User: The target is an OB-fold nucleic acid binding domain-containing protein from Pediococcus, possibly just one domain of it.

Target sequence: MEKISGFITSKIKIVKYSPFLLRFEVTDKDDHKTNVIIHKNGLTFFEQANQGSAVELHGIYNERKQFVIKEFKVFNSAVMI

Starting nanobody: QVKLEESGGGLVQAGGSLRLSCAASGSISDIVFVGWFRQAPGKEREFVADIDWDGSDTYYADSVKGRFTIYRDNYKNTVYLQMNSLKPEDTAVYYCNAQDTDTEEQYWGQGTQVTVSS

What is the site like?

Reply: The target's strands present basic Lys13, Lys16, Arg23 and Lys65, hydrophobic Val15, Leu21 and Ile37, and polar Asn35 and Gln66. Its loops add His39, Glu63 and Arg64. Numbering is sequential along each chain, not an antibody scheme. All structures and binding changes here are computed predictions, not observations.

User: The first trial is p.Gln99Asp in the binder's CDR3, where glutamine rests against target Arg64. Would it hurt the binder's grip?

Reply: No, predicted binding holds steady, and the starting design stays. Aspartate still lies against Arg64, and binder Asp102 gains contact with target Pro19. No salt bridge forms, which may be why the charge adds little.

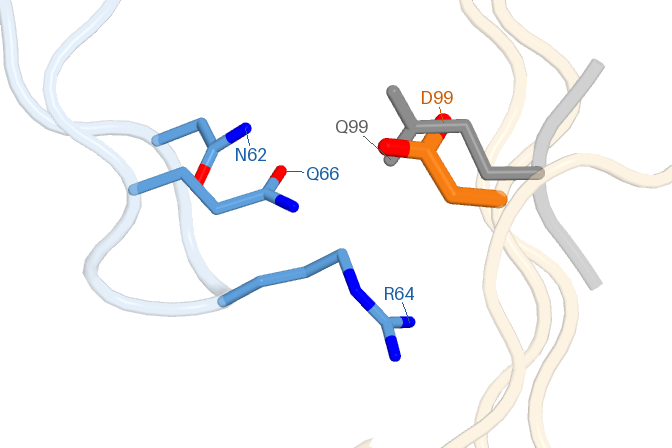
The p.Gln99Asp edit beside target Arg64 and Gln66, with the old side chain gray, the new one orange and target residues blue. Each close-up shows one of several predicted models, with close polar atoms joined by dashes; the text counts only contacts that most of the models share.

User: Take p.Tyr59His with p.Thr101Ile. The CDR2 tyrosine contacts target Arg23 and Asn35, and the CDR3 threonine target Leu21. Does this variant outperform the start?

Reply: No, it is predicted to underperform. It cannot be placed reliably on the target, so its contacts are unknown. Losing tyrosine's broad ring may matter, but either edit could be responsible.

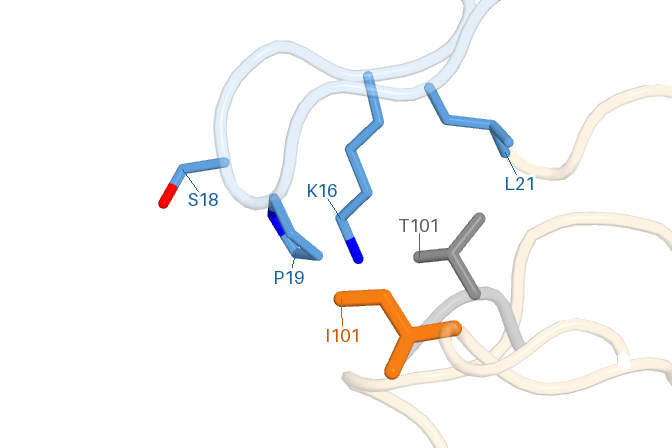
The p.Thr101Ile edit near target Lys16, Pro19 and Leu21.

User: What about p.Phe33Tyr, p.Thr101Gly and p.Asp102Pro? Phe33 in CDR1 meets target Val15, Leu21, Arg23, Ile37 and Gln66. In CDR3, Thr101 meets target Leu21 and Asp102 grazes Pro19. Stronger or weaker?

Reply: Weaker, by prediction, with no dependable pose. A hydroxyl may fit poorly in that largely hydrophobic patch, while glycine and proline could reshape CDR3.

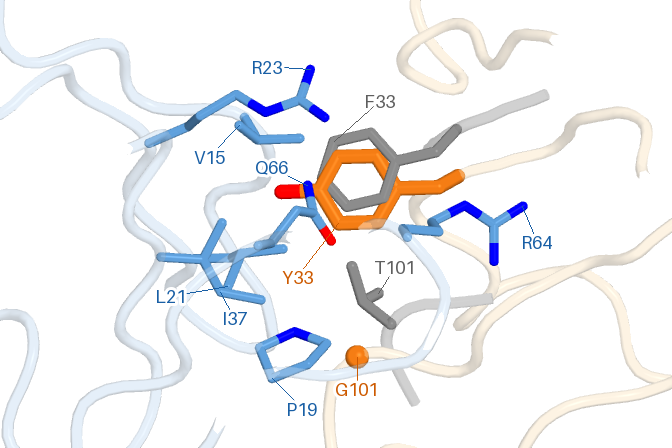
The p.Phe33Tyr and p.Thr101Gly edits near target Val15, Leu21 and Ile37.

User: Now p.Asp30Leu, p.Phe33Gln and p.Asp50Pro. Phe33 covers that patch, Asp30 in CDR1 forms a salt bridge with target Lys16, and Asp50 in CDR2 bridges to target Arg23 and Arg64. Would these hurt?

Reply: Yes, they are expected to weaken binding, and no clear pose emerges. Removing charge partners and an aromatic ring together is a plausible cause.

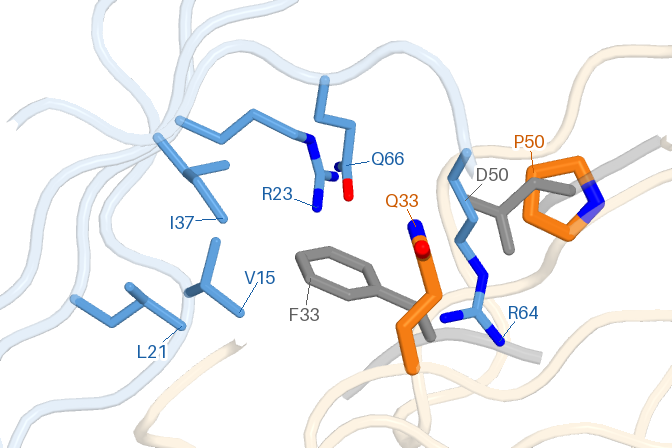
The p.Phe33Gln and p.Asp50Pro edits near target Arg23, Ile37 and Arg64.

User: In CDR2, consider p.Asp52Ser and p.Thr58Ala. Asp52 forms salt bridges with target Lys13 and Arg23, while Thr58 has no lasting contact. Is it correct to say this outperforms the start?

Reply: Yes, it does in the predictions, and becomes the best design so far. Both new residues only brush the target, but binder Asp57 gains a salt bridge and a backbone hydrogen bond to target Arg23. Some CDR1 contacts go, including Asp30's bridge to target Lys16. Thinning a crowded acidic loop may let Asp57 engage better, though neither edit is isolated.

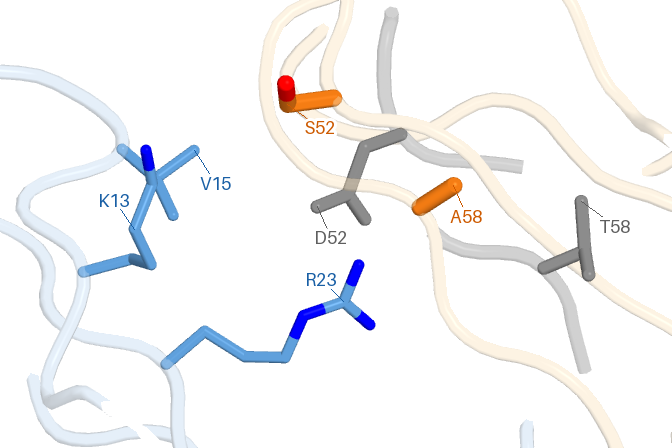
The p.Asp52Ser and p.Thr58Ala edits near target Lys13, Val15 and Arg23.

User: From there, take p.Ser52Thr and p.Ala58Asn. Both old residues graze target Arg23, and the serine also Val15. Stronger or weaker?

Reply: Neither; predicted binding is equivalent, and the edits are not kept. Thr52 settles against target Val15 and binder Ser56 hydrogen-bonds to target Lys13, but hydrogen bonds to target Arg23 and Arg64 disappear. The changes may cancel.

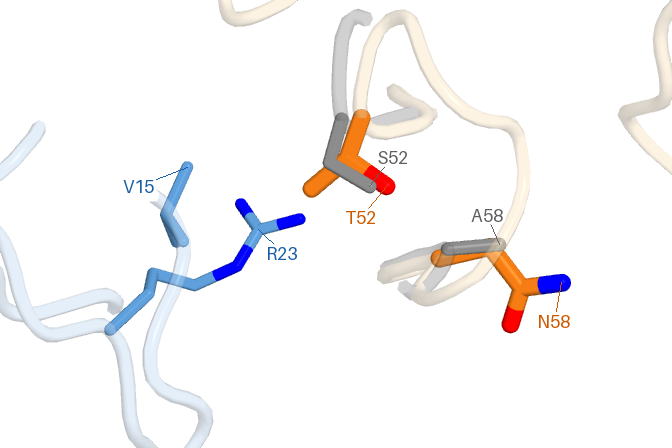
The p.Ser52Thr and p.Ala58Asn edits near target Val15 and Arg23.

User: Next are p.Ser52Asp, at that lightly touching serine, and p.Gln106His, where CDR3 lies against target Glu63 and Arg64. Would they loosen the grip?

Reply: Yes, modelled binding weakens. Asp52 regains its bridges to target Lys13 and Arg23, while binder Asp57 loses both bonds to Arg23, and His106 contacts only target Arg64. The two aspartates may compete for one arginine, though histidine could share the blame.

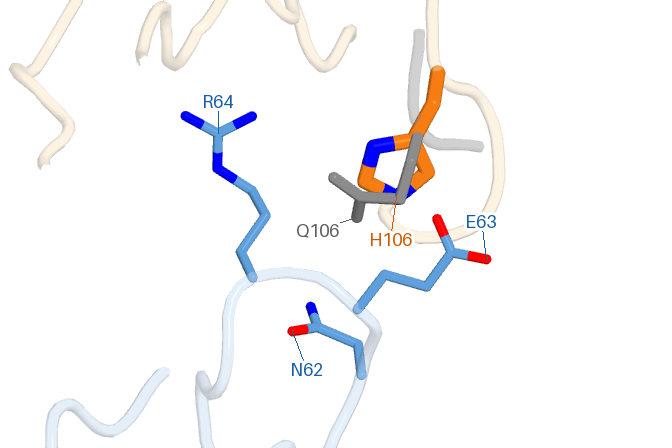
The p.Gln106His edit near target Glu63 and Arg64.

User: Consider p.Phe33Arg, p.Asp50Thr and p.Gln106Leu. Phe33 contacts target Val15, Arg23 and Ile37, Asp50 bridges to target Arg23 and Arg64, and Gln106 meets target Glu63 and Arg64. Does this outperform the best design so far?

Reply: No, it is predicted to fall far behind, without a reliable pose. Adding positive charge and removing an acid beside target arginines probably causes repulsion.

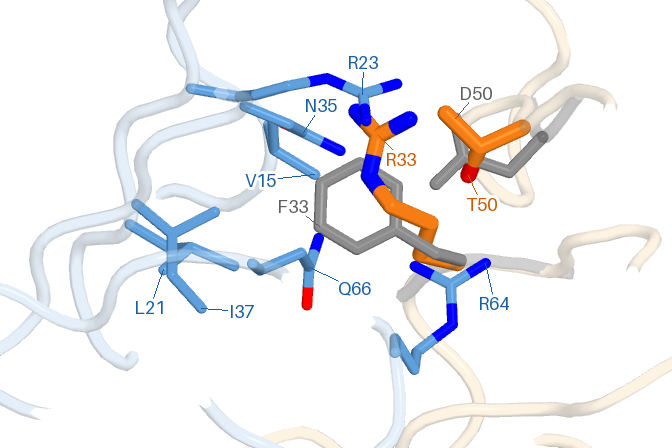
The p.Phe33Arg and p.Asp50Thr edits, laid onto the earlier design's pose, near target Arg23, Ile37 and Arg64.

User: In CDR3, take p.Gln99Asp, p.Thr101Gln and p.Gln106Asn. Gln99 now hydrogen-bonds to target Arg64 and Gln66, Thr101 skims target Lys16, Pro19 and His39, and Gln106 meets target Glu63 and Arg64. Stronger or weaker?

Reply: Stronger, the predictions suggest, and all three carry forward. Asp99 forms a salt bridge with target Arg64, which binder Asp50 releases. Asn106 hydrogen-bonds to target Glu63, while Gln101 makes only glancing contacts. The new bridge may help, but p.Gln99Asp alone is neutral in the starting design, so any benefit seems to depend on its surroundings.

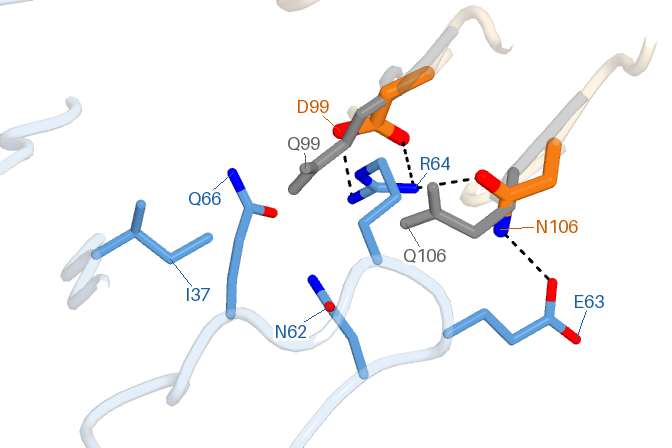
The p.Gln99Asp and p.Gln106Asn edits near target Glu63, Arg64 and Gln66.

User: Now p.Asp50Phe, p.Asp57Ser and p.Gln101Asn. Both aspartates pair with target Arg23, and the glutamine grazes target Ile37, Arg64 and Gln66. Would these hurt?

Reply: Yes, predicted binding drops sharply, and the pose is uncertain. Depriving Arg23 of both acidic partners is a likely reason.

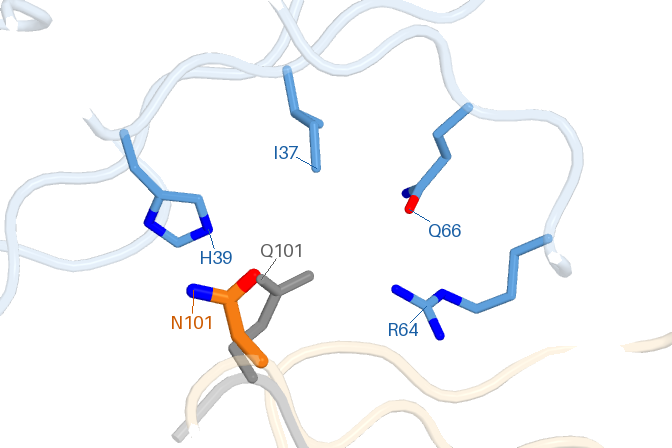
The p.Gln101Asn edit, laid onto the earlier design's pose, near target Ile37, His39 and Gln66.

User: What of p.Phe33Tyr, p.Asp99Gly and p.Asn106Trp? Phe33 contacts target Val15, Arg23, Ile37 and Gln66, Asp99 pairs with target Arg64, and Asn106 bonds to target Glu63. Does this beat the best design so far?

Reply: No, it is expected to underperform. Tyr33 keeps only Val15 and Arg23, Gly99 has no stable contact, and Trp106 lies against Glu63 and Arg64 without the hydrogen bond. Binder Asp50 and Asn97 bond to target Arg64, apparently without covering those losses.

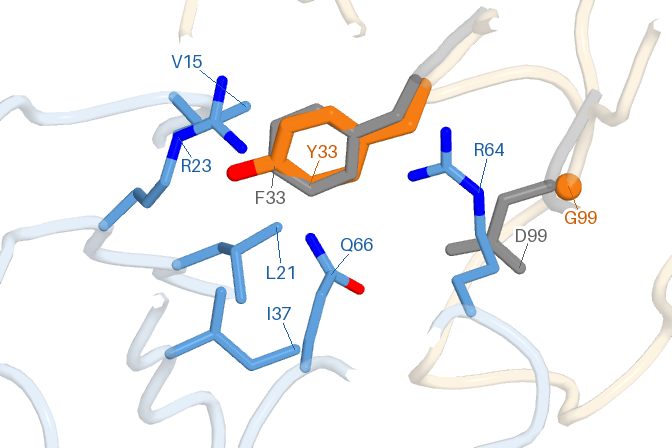
The p.Phe33Tyr and p.Asp99Gly edits near target Val15, Arg23, Ile37 and Arg64.

User: Suppose p.Phe33Tyr, on the same patch, comes with p.Ser52Thr, where serine brushes target Val15. Stronger or weaker?

Reply: Far weaker, as computed, with no trustworthy pose. Thr52 is tolerated in an earlier pairing, so suspicion falls on tyrosine's hydroxyl, or on two enlarged side chains crowding near Val15.

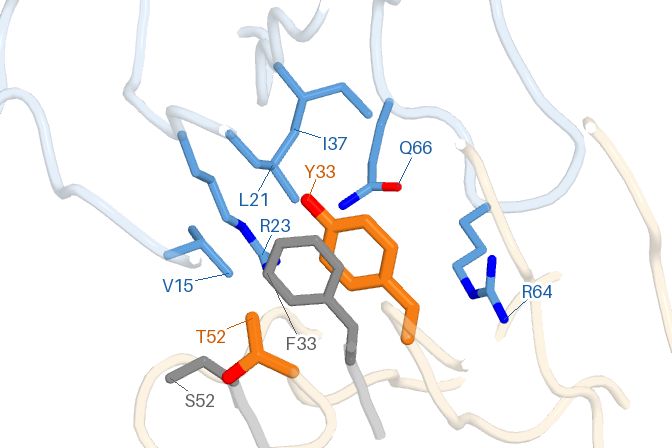
The p.Phe33Tyr and p.Ser52Thr edits near target Val15, Arg23 and Ile37.

User: Take p.Ser52Gly, p.Ser56His and p.Asp99Asn. The CDR2 serines graze target Val15 and Lys13 respectively, and Asp99 pairs with target Arg64. Would the grip suffer?

Reply: Yes, it is predicted to weaken. Gly52 and His56 make no lasting contact. Asn99 stays against Arg64 without a salt bridge, although binder Asp50 gains one. Asparagine keeps aspartate's shape but not its charge, which may contribute alongside the serine losses.

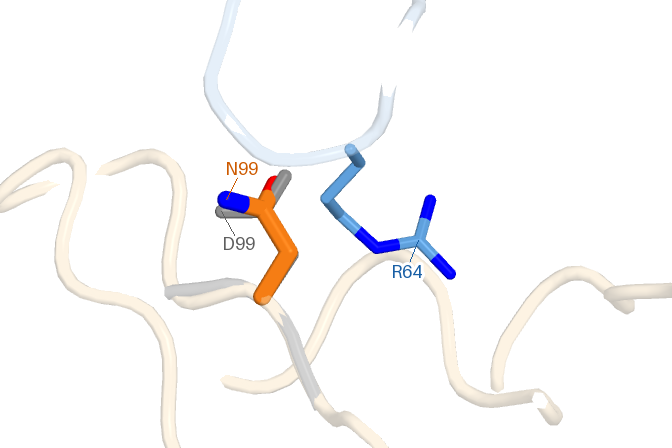
The p.Asp99Asn edit beside target Arg64.

User: Consider p.Phe33Trp and p.Asp50Lys, replacing the ring on the hydrophobic patch and an acid paired with target Arg23. Does this outperform the best design so far?

Reply: No, predicted binding is much worse, and the binder finds no convincing placement. Tryptophan may be too bulky, and lysine would probably repel Arg23.

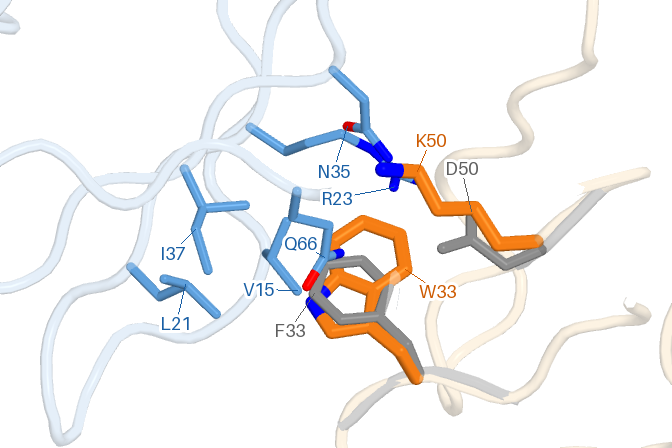
The p.Phe33Trp and p.Asp50Lys edits, laid onto the earlier design's pose, near target Val15, Arg23 and Asn35.

User: What about p.Asn97Gly alone? This CDR3 asparagine rests against target Arg64. Stronger or weaker?

Reply: Stronger, by prediction, and the edit is kept. Gly97 has no persistent contact, but binder Phe47 now meets target Lys65, and binder Asp50 hydrogen-bonds to target Asn35 and Gln66. Removing the side chain may let the surrounding surface seat better.

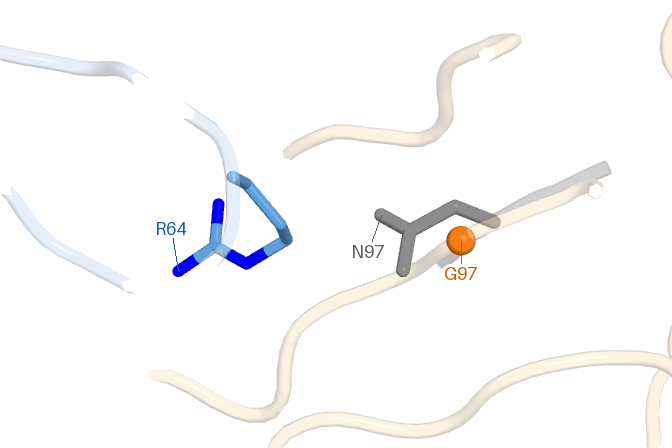
The p.Asn97Gly edit beside target Arg64.

User: On that design, p.Asp99Ser replaces the acid paired with target Arg64. Would it hurt?

Reply: Yes, computed binding weakens. Serine still touches Arg64 and hydrogen-bonds to it, suggesting that a neutral bond cannot replace the salt bridge here.

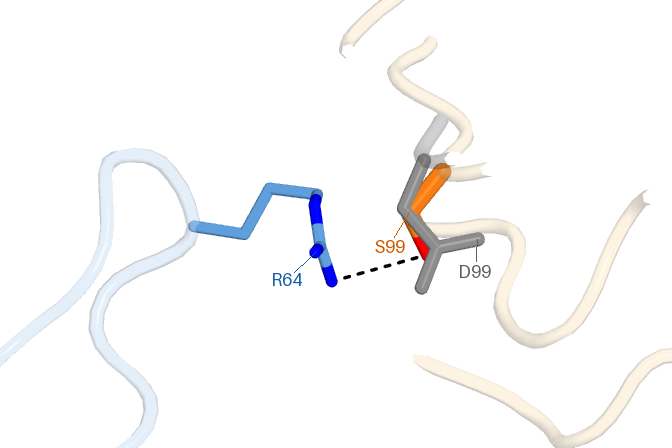
The p.Asp99Ser edit beside target Arg64.

User: And p.Asp99Leu, replacing the same partner of target Arg64? Does it outperform the best design so far?

Reply: No, it is predicted to do far worse. Leucine lies against Arg64 but offers neither charge nor side-chain hydrogen bonding, which may explain why it fares worse than serine. Binder Asp50 also picks up Arg64 and loses its bonds to target Asn35 and Gln66.

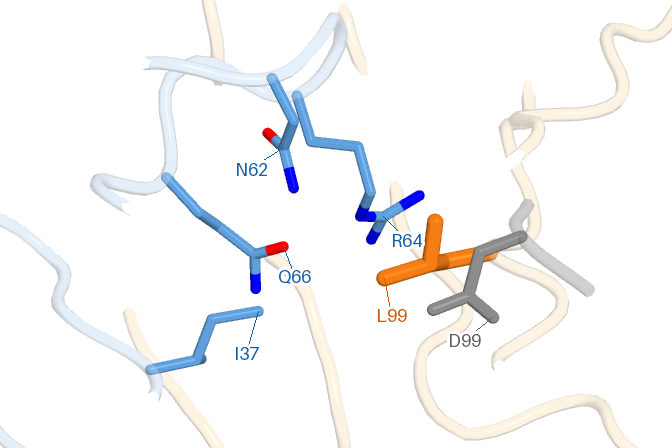
The p.Asp99Leu edit near target Ile37, Arg64 and Gln66.

User: Take p.Phe33Leu, p.Asp50Leu and p.Asp99Thr. Phe33 covers the hydrophobic patch, Asp50 bonds to target Arg23, Asn35 and Gln66, and Asp99 pairs with target Arg64. Stronger or weaker?

Reply: Much weaker in the predictions, with no reliable pose. Losing the ring and two salt bridges probably explains it, though their shares cannot be separated.

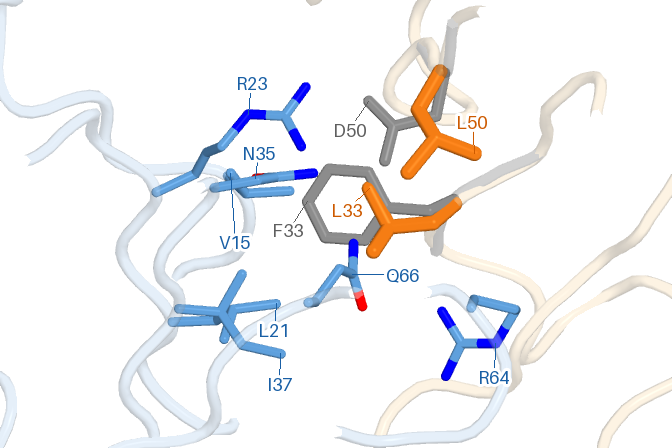
The p.Phe33Leu and p.Asp50Leu edits, laid onto the earlier design's pose, near target Arg23, Asn35 and Ile37.

User: Which design is best overall?

Reply: The one carrying p.Asp52Ser, p.Thr58Ala, p.Asn97Gly, p.Gln99Asp, p.Thr101Gln and p.Gln106Asn. It is predicted to bind far better than the start, with a confidently modelled interface.

Its sequence: QVKLEESGGGLVQAGGSLRLSCAASGSISDIVFVGWFRQAPGKEREFVADISWDGSDAYYADSVKGRFTIYRDNYKNTVYLQMNSLKPEDTAVYYCGADDQDTEENYWGQGTQVTVSS

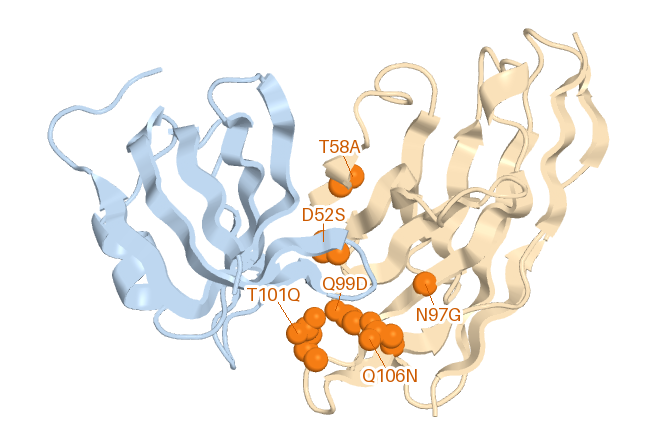
The whole final complex, with the target pale blue, the binder pale orange and side chains that differ from the start as orange spheres.

User: What does this target want from a binder?

Reply: The predictions favor well-placed acids facing its arginines: binder Asp50 and Asp57 for target Arg23, and binder Asp99 for target Arg64. They also favor phenylalanine at binder position 33, against target Val15 and Ile37.

Around these, binder Tyr59 lies on target Arg23 and hydrogen-bonds to Glu25, while polar binder Gln101 and Asn106 bond to target His39 and Arg64 respectively. The framework's aromatic Phe37, Phe47 and Trp108 cover target Glu63 to Lys65, and its Asp62 pairs with target Lys33, although no trial tests those framework positions.

Small residues are favored at binder position 97, where glycine helps alone, and at 52 and 58, where serine and alanine help together. The predictions argue against neutralizing Asp99 once its salt bridge has formed. On the less certain evidence of combined edits, they also discourage replacing Phe33 or Asp50, restoring an acid at 52, and putting positive charge near target Arg23.